Designing a minibinder against ScpB

The target is the bacterial SMC-Scp complex subunit ScpB.

Target sequence: MSKTIKTLTALLMISDGPESKKSLCEKFEIDNEELESLISEINNSFQENNYGFYIKTTSNNIDLCIVDDVNKELSDKLPESVLKGLSTPALETLAIIAYEQPVTKLKISEIRGVDSDSSIKTLESRGLIEKGGELEIPGGPILYKTTELFLQKMGIGNLEDLPRIGSLFEIKEEE

Starting binder sequence: MIIEFKPDIDLHGFPPEVLLIFLVYLAYKVREYSNFDEESLEKFKKFYERVERIIKEKEEEEKRQ

The two are predicted to dock like this:
């Protein structure tokens, strides 16, 4: 029981976003009732010790989340590098969005050469990107852009403060 | 047509988080260009290493504060 709690909390800490209850039950060889019991025990311990995080559950998923009042405080202060907590796929996706926005999932996946659904969900859950295109063209493709939180975490005032890529390349015509 | 890599940019004015995002995206742009000459590839590799070093230096400076 306590070894399972250690492994489950560690898994959630390194996860790129919500984990499936079904997948977790399979990994830990437990049923859903046992999983819910573990989650309740962990959350009681987090609350009893006044920790700033908890396990959030939905019908099918669980995720390690920051308590609402702490989350608001951290967003205002920008005290840590959010990029070090991102997986390589999430970092790659964020970089592409930062420079290509407004951009579709299909374009992101084309540039990366792999599917980007999980990375996009992670970045949305972290508040670093948001949908922008649904308001521009009804029925059109979903477009993604970075948020004000992204600018705050990057330590820049606007997107134009990002280094310009085009100035690093010169096209030469040879006859 | 030939694409030449000319890294004329002041890197020290950017936060390390910005440099990391920049470097990751730059690697994709370099991959995109199929007509990149060998000299420019070597310049890019040296630039990449320089940016990584600057990021590391800036992160160490932040720890000391």
């Amino acid at each position: 029981m306590s070894k399972t709690i250690k492994t489950l909390t560690a898994l959630l800490m390194i996860s790129d976003g919500p984990e499936s209850k079904k997948s977790l039950c399979e990994k830990f060889e437990i049923d859903n009732e046992e999983l819910e019991s573990l989650i309740s025990e962990i959350n009681n311990s987090f609350q009893e010790n006044n920790y700033g995080f908890y396990i959030k559950t939905t019908s099918n998923n669980i995720d390690l989340c920051i308590v609402d009042d702490v989350n608001k405080e951290l967003s205002d202060k920008l005290p840590e590098s959010v990029l070090k907590g991102l997986s390589t796929p999430a970092l790659e996706t964020l970089a592409i969005i930062a420079y290509e926005q407004p951009v579709t999932k299909l374009k992101i996946s084309e540039i990366r050469g792999v599917d980007s659904d999980s990375s996009i969900k992670t970045l949305e859950s972290r508040g670093l990107i948001e949908k922008g295109g649904e308001l521009e063209i009804p029925g059109g493709p979903i477009l993604y852009k970075t948020t004000e939180l992204f600018l705050q975490k990057m330590g820049i005032g606007n997107l134009e403060d990002l280094p310009r890529i085009g100035s690093l390349f010169e096209i030469k015509e040879e006859e | 047509m030939i694409i030449e890599f000319k890294p004329d940019i002041d890197l020290h004015g950017f936060p390390p988080e910005v440099l990391l995002i920049f470097l990751v995206y730059l690697a994709y742009k370099v991959r995109e260009y199929s007509n990149f000459d060998e000299e420019s590839l070597e310049k890019f590799k040296k630039f990449y290493e320089r940016v990584e070093r600057i990021i590391k230096e800036k992160e160490e400076e932040e720890k000391r504060q």

All structures here are computed rather than measured, so every effect on binding is a prediction too.

Step 1. The starting binder receives E4A, F14Y and Y25F. Its E4 forms a salt bridge with target K172 but lies near the like-charged E170, F14 rests on target P163, and Y25, in the first helix, hydrogen-bonds to target E100. The modelled interaction is essentially unchanged, so the starting design remains the current lead. A4 keeps the backbone hydrogen bond to E170, and both new rings pack as before. The lost polar contacts may be worth little, or the changes may offset one another.

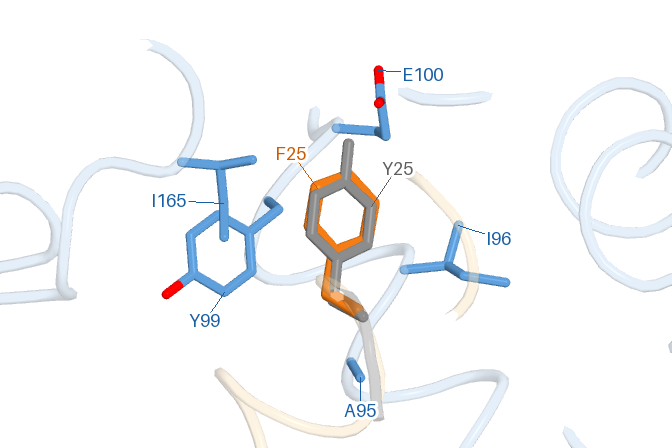
Y25F beside target A95, Y99 and E100, with the old side chain gray, the new one orange and target residues blue. Each close-up shows one of several predicted models, with close polar atoms joined by dashes; the text follows the consensus of the predictions, so the two can differ.

Step 2. I2G, F22W and Y25F come next. Binder I2 touches target E174, F22 sits against target P163, I165 and L168, and Y25 bonds to E100. This time the modelled interaction gets weaker, and the mutations are dropped. G2 keeps its backbone bond to target K172 but loses E174, while W22 meets the same partners as before. Since Y25F was tolerated in step 1, a more flexible strand or an oversized tryptophan is the likelier cause.

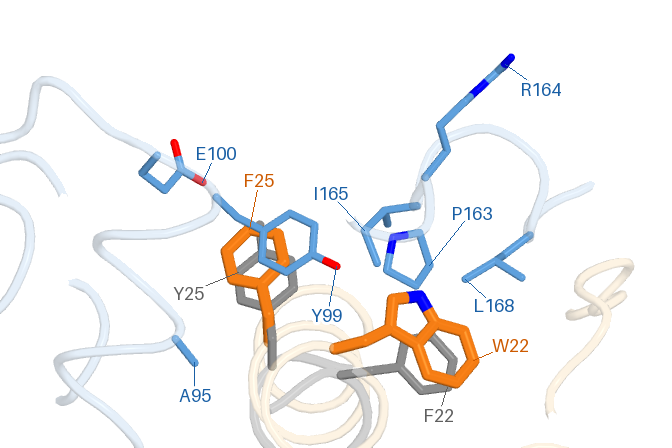
Y25F and F22W with target Y99, E100, P163, I165 and L168.

Step 3. The mutations are F14K, Y33H and E59N. Binder loop residues F14 and Y33 cover target P163 and F169 respectively, while E59, in the second helix, only grazes target K84. A weaker modelled interaction leaves the current lead in place. K14 hydrogen-bonds to the backbone of target D161, and neither H33 nor N59 holds a contact. The new bond may be a poor exchange for a ring packed against proline.

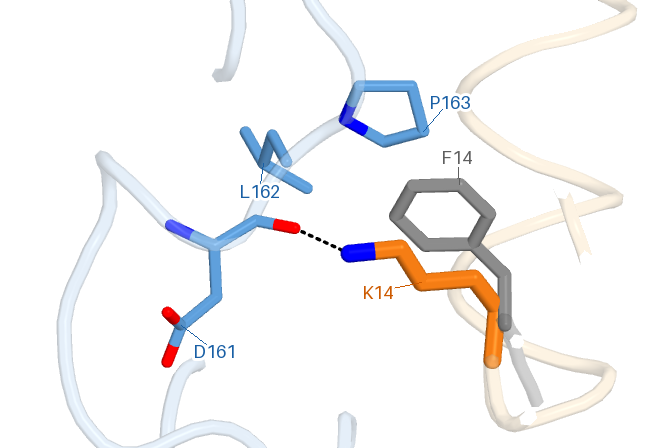
F14K near target D161, L162 and P163.

Step 4. I21W, F22V and Y25I alter the middle of the binder's first helix. I21 nestles among target L83, L94, A95, Y99 and M154, while F22 and Y25 both meet target I165. The modelled interaction becomes far weaker, and the variant is discarded. It cannot be placed reliably on the target, so its contacts are unknown. Adding bulk at one position while removing it from two others plausibly spoils the fit.

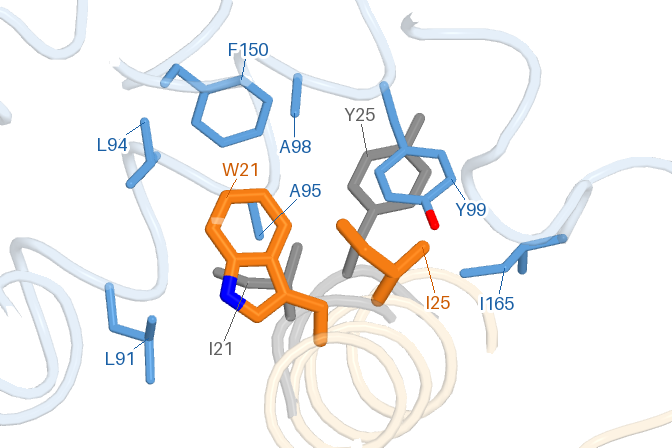
I21W and Y25I with target L94, A95, Y99 and I165.

Step 5. This step combines I3Y, F14K and Y33N. Binder I3 and Y33 both touch target F169, and F14 touches target P163. The modelled interaction weakens, and nothing is kept. Y3 packs against target I171 instead, N33 has no lasting partner, and K14 again bonds to the D161 backbone. F14K is now common to two weaker variants, which casts suspicion on it without isolating it.

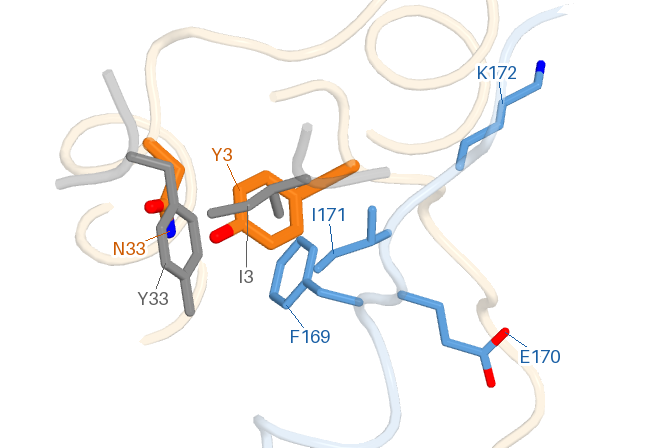
I3Y and Y33N beside target F169 and I171.

Step 6. I3M and E4Q change the binder strand where it meets target F169, E170 and K172, and F22V replaces the ring lying on target P163, I165 and L168. The result is a much weaker modelled interaction, so the current lead stands. M3 gains contacts and Q4 loses the salt bridge, while V22 reaches only P163 and binder L26 loses I165. Losing that bridge was tolerated in step 1, so an underfilled hydrophobic patch seems the best explanation.

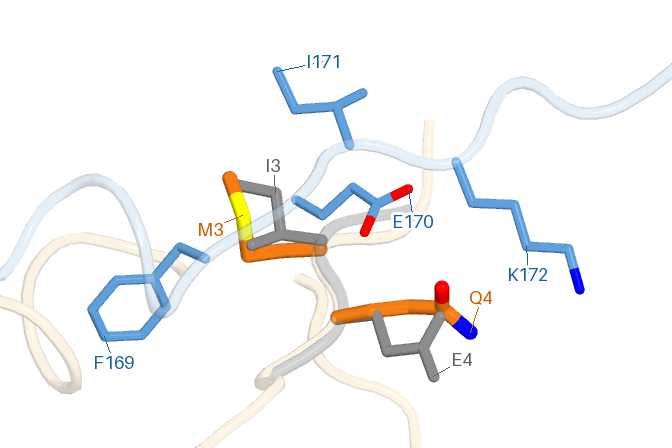
E4Q and I3M along target F169, E170, I171 and K172.

Step 7. The binder takes I3T, P15T and Y28F. I3 contacts target F169, P15 brushes target M154 and G155, and Y28 hydrogen-bonds to target E92 while lying against I96, I111 and R112. The modelled interaction gets stronger, and this variant becomes the current lead. T15 adds a hydrogen bond to the M154 backbone, T3 retains F169, and F28 keeps the ring's packing without the hydroxyl. Binder M1 and K29 also pick up target E173 and F169 respectively. Unlike proline, threonine can donate hydrogen bonds, which may help, though the credit cannot be divided.

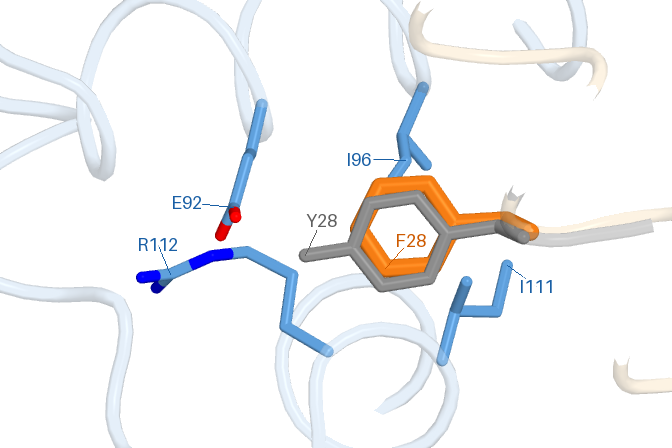
Y28F among target E92, I96, I111 and R112.

Step 8. F5H, L20R and I21N are tried together. Binder F5 lies on target L168 and F169, L20 on target L91, and I21 in the pocket around target L94 and Y99. The modelled interaction weakens sharply, and the set is rejected. No dependable bound arrangement emerges. Polar groups probably suit these nonpolar surfaces poorly, because burial strips away their water without supplying new partners.

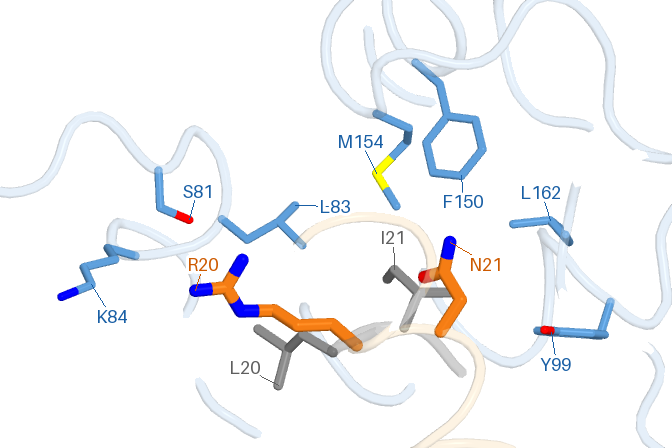
I21N and L20R, laid onto the earlier design's pose, near target L83, Y99 and M154.

Step 9. L20D, L26M and K29G all fall in the binder's first helix. L20 touches target L91, L26 touches target I165, L168 and F169, and K29 lies along I165 and F169. With the modelled interaction far weaker, the current lead stays. D20 and M26 make only glancing contact, and G29 makes no steady one. Lost nonpolar packing is the likely cost, and both aspartate and glycine tend to destabilize a helix.

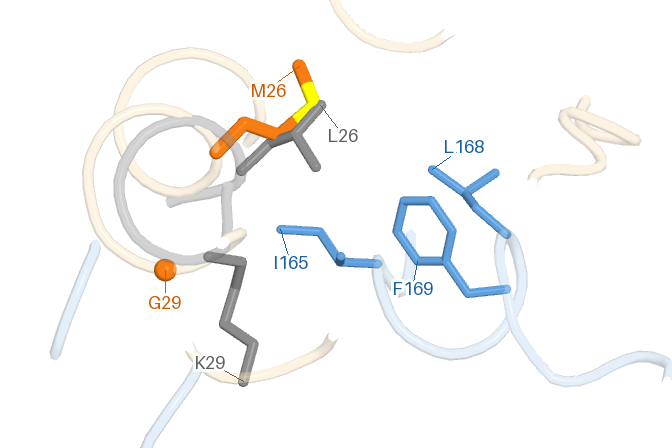
L26M and K29G opposite target I165, L168 and F169.

Step 10. Here the mutations are F5M, I21W and F28E. Binder F5 covers target L168 and F169, I21 fills the pocket by target A95, and F28 meets target E92, I96, I111 and R112. The modelled interaction is much weaker, and none is retained. The binder's placement is too uncertain to read contacts from. As in step 4, tryptophan may overfill the pocket, and E28 could also repel E92.

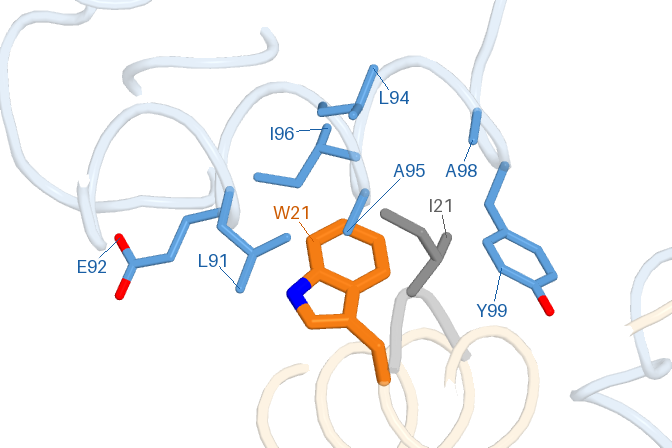
I21W, superimposed on the earlier design's pose, with target L91, L94, A95 and Y99.

Step 11. E4Y, K6H and E17Q each replace a charged binder residue. E4 pairs with target K172 while sitting close to target E170, K6 forms a salt bridge with E170, and E17 touches target L83 and M154. The modelled interaction strengthens, and all three join the current lead. Y4 packs against E170 and K172, H6 hydrogen-bonds to E170, and Q17 meets target V82 and M154. The backbone bonds between the chains survive. Replacing a repelled carboxylate with a broad ring may more than repay the lost salt bridges.

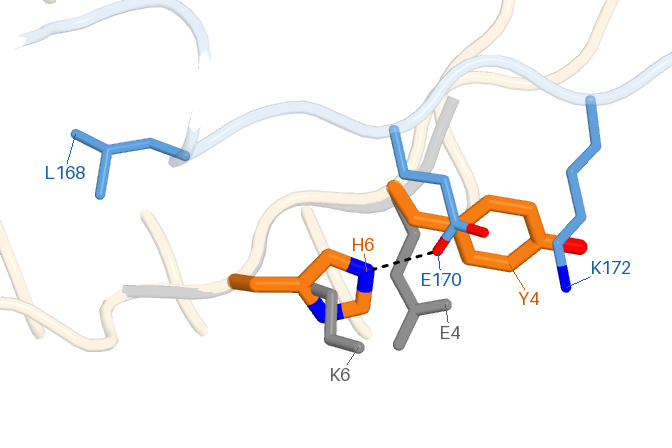
E4Y and K6H beside target L168, E170 and K172.

Step 12. L20I, V24A and Y33E follow. Binder L20 contacts target L83 and L91, V24 contacts target L91, E92 and A95, and Y33 contacts target F169 and I171. The modelled interaction gets far weaker, so these are set aside. I20 keeps only L91, A24 scarcely reaches A95, and E33 has no stable contact. Thinner packing around L91 is a plausible cause, although the added negative charge may contribute.

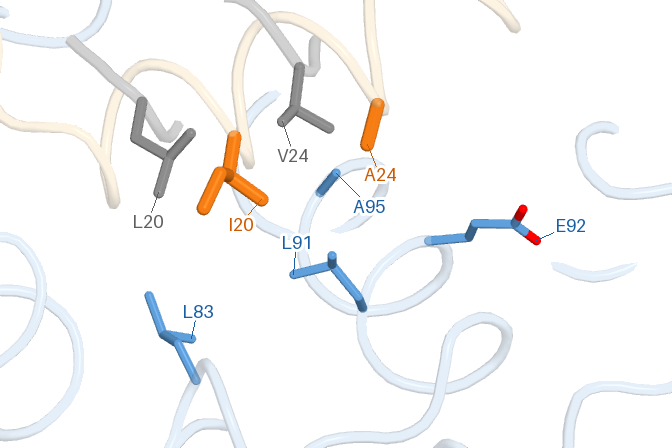
L20I and V24A facing target L83, L91, E92 and A95.

Step 13. The first helix receives V18I, V24H and Y25R. Binder V18 touches target M154 and P163, V24 sits by target L91, E92 and A95, and Y25 bonds to target E100. The modelled interaction stays about level, and the current lead is retained. I18 adds target I156, and R25 forms a salt bridge with E100 while keeping its packing. However, H24 loses A95, binder T15 loses its hydrogen bond, and binder F28 loses target I96. Gains and losses appear to cancel.

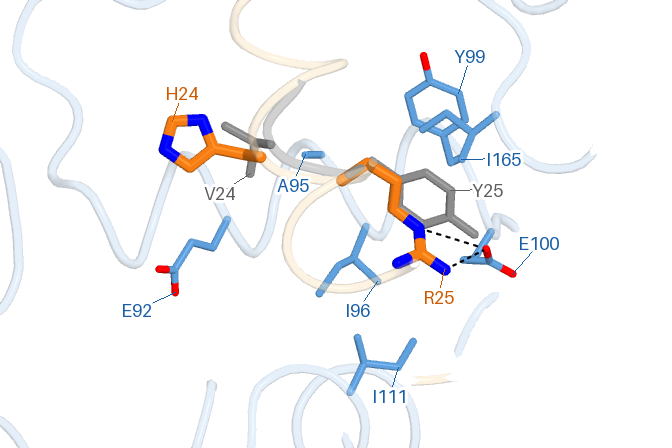
Y25R and V24H with target E92, A95, Y99 and E100.

Step 14. F5L, I9V and K29R surround one stretch of the target. There, binder F5 meets L168 and F169, I9 meets P163 and L168, and K29 meets I165 and F169. A large weakening of the modelled interaction rules the set out. Each new side chain keeps only part of its packing, the binder shifts, and its I2 loses the backbone bond to target K172. The original side chains may help hold the paired strands in position.

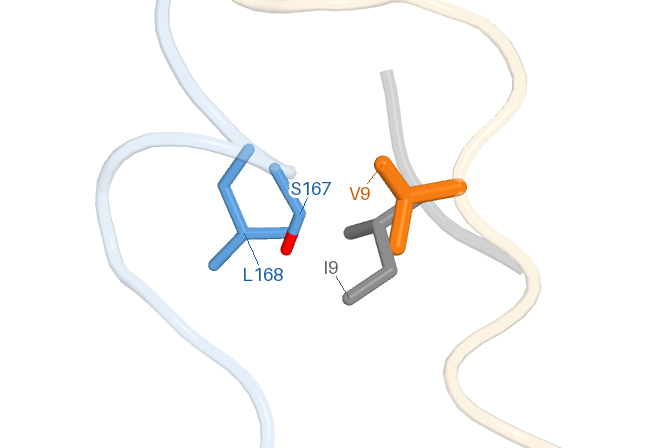
I9V near target S167 and L168, with the old binder laid onto the new pose.

Step 15. This variant carries D8S, V18P and K29Y. Binder D8 skims target L168, V18 rests on target M154 and P163, and K29 lies against target I165 and F169. The modelled interaction comes out far weaker, leaving the current lead unchanged. No trustworthy position is found for the binder, so contacts offer no explanation. Proline is a reasonable suspect, since it lacks an amide hydrogen and can distort a helix.

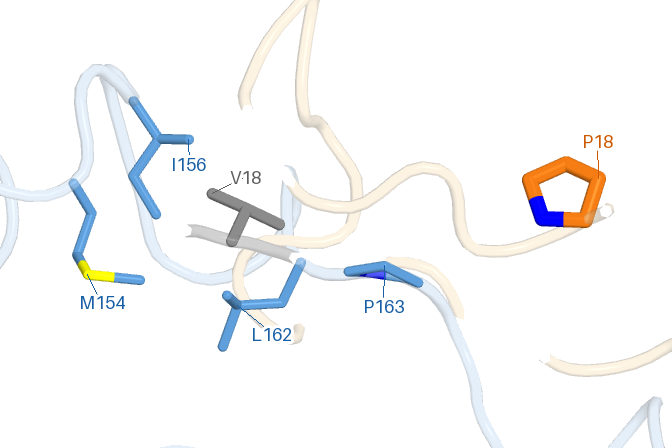
V18P, placed on the earlier design's pose, beside target M154, I156 and P163.

Step 16. F5L, F14L and V24Y are combined. Binder F5 packs against target L168 and F169, F14 against target P163, and V24 against target L91, E92 and A95. The modelled interaction weakens greatly, and the variant is dropped. L14 hardly reaches P163, and Y24 trades A95 for target T88. L5 keeps its partners, but the strand pairing slips, with binder M1 bonding to target K172 in place of I2. Both F5L variants disturb this pairing, suggesting that phenylalanine helps set the register.

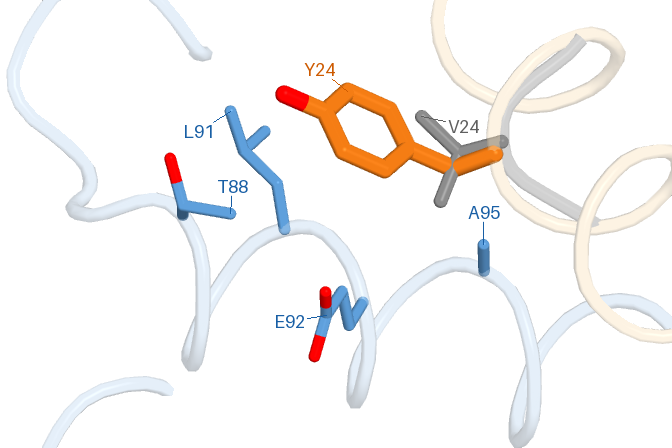
V24Y with target T88, L91, E92 and A95.

Step 17. The mutations are M1S, D8N and Y33Q. Binder M1 touches target I171 and E173, D8 grazes target L168, and Y33 lies on target F169 and I171. The modelled interaction grows stronger, making this the current lead. S1 keeps only E173, and N8 and Q33 make faint contacts. Elsewhere, binder L26 regains L168, and Q17 moves from target V82 to L83. These contacts do not readily explain the gain, though removing a negative charge near an acidic stretch of the target might help.

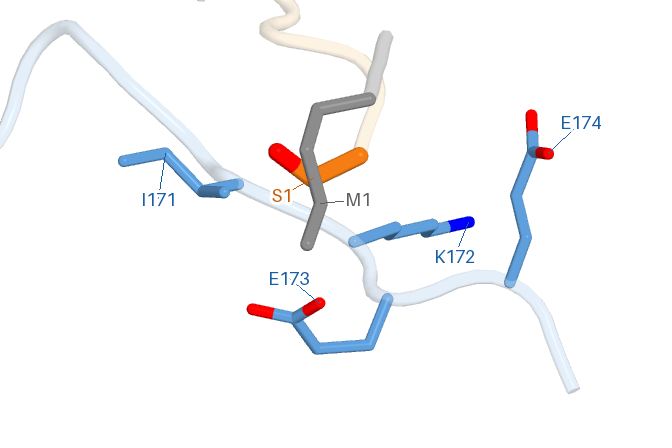
M1S beside target I171, K172, E173 and E174.

The design from step 17 is the best overall, with a modelled interaction far stronger than that of the starting binder. It carries I3T, P15T and Y28F from step 7, E4Y, K6H and E17Q from step 11, and M1S, D8N and Y33Q from step 17.

Final binder sequence: SITYFHPNIDLHGFTPQVLLIFLVYLAFKVREQSNFDEESLEKFKKFYERVERIIKEKEEEEKRQ

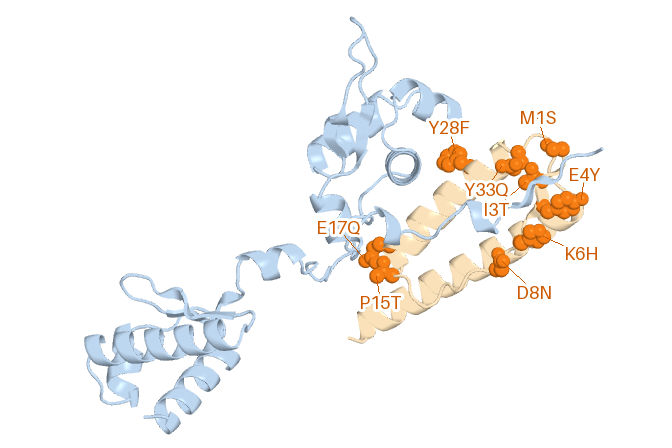
The final complex, with the target pale blue, the binder pale orange and side chains that differ from the start as orange spheres.

The predictions favor a binder that lays a largely hydrophobic helix face on ScpB and pairs a short strand with it. Because mutations always came in groups, the preferences at single positions are inferences. On the binder helix, they point to medium aliphatic side chains at V18, L20, I21, V24 and L26, covering target L91, A95, M154 and I165. They favor phenylalanine at 22, against target P163 and L168, and at 28, against target I96 and I111. Position 25 appears to accept tyrosine, phenylalanine or arginine, each long enough to span target A95 to E100, and the long chain of K29 adds packing on target F169.

Along the binder strand and its loops, the predictions favor intact backbone bonds from positions 2, 4 and 6 to target K172, E170 and L168, supported by F5, I9 and an aromatic ring at 14. Y4, H6, T15 and Q17 accompany stronger modelled binding, and positions 1, 3, 8 and 33 can take neutral polar residues. The changes to avoid are those seen in much weaker models: shrinking F5, F22 or V24, putting tryptophan or a polar residue at 21, placing a charge at 20, and introducing proline or glycine into the contact helix.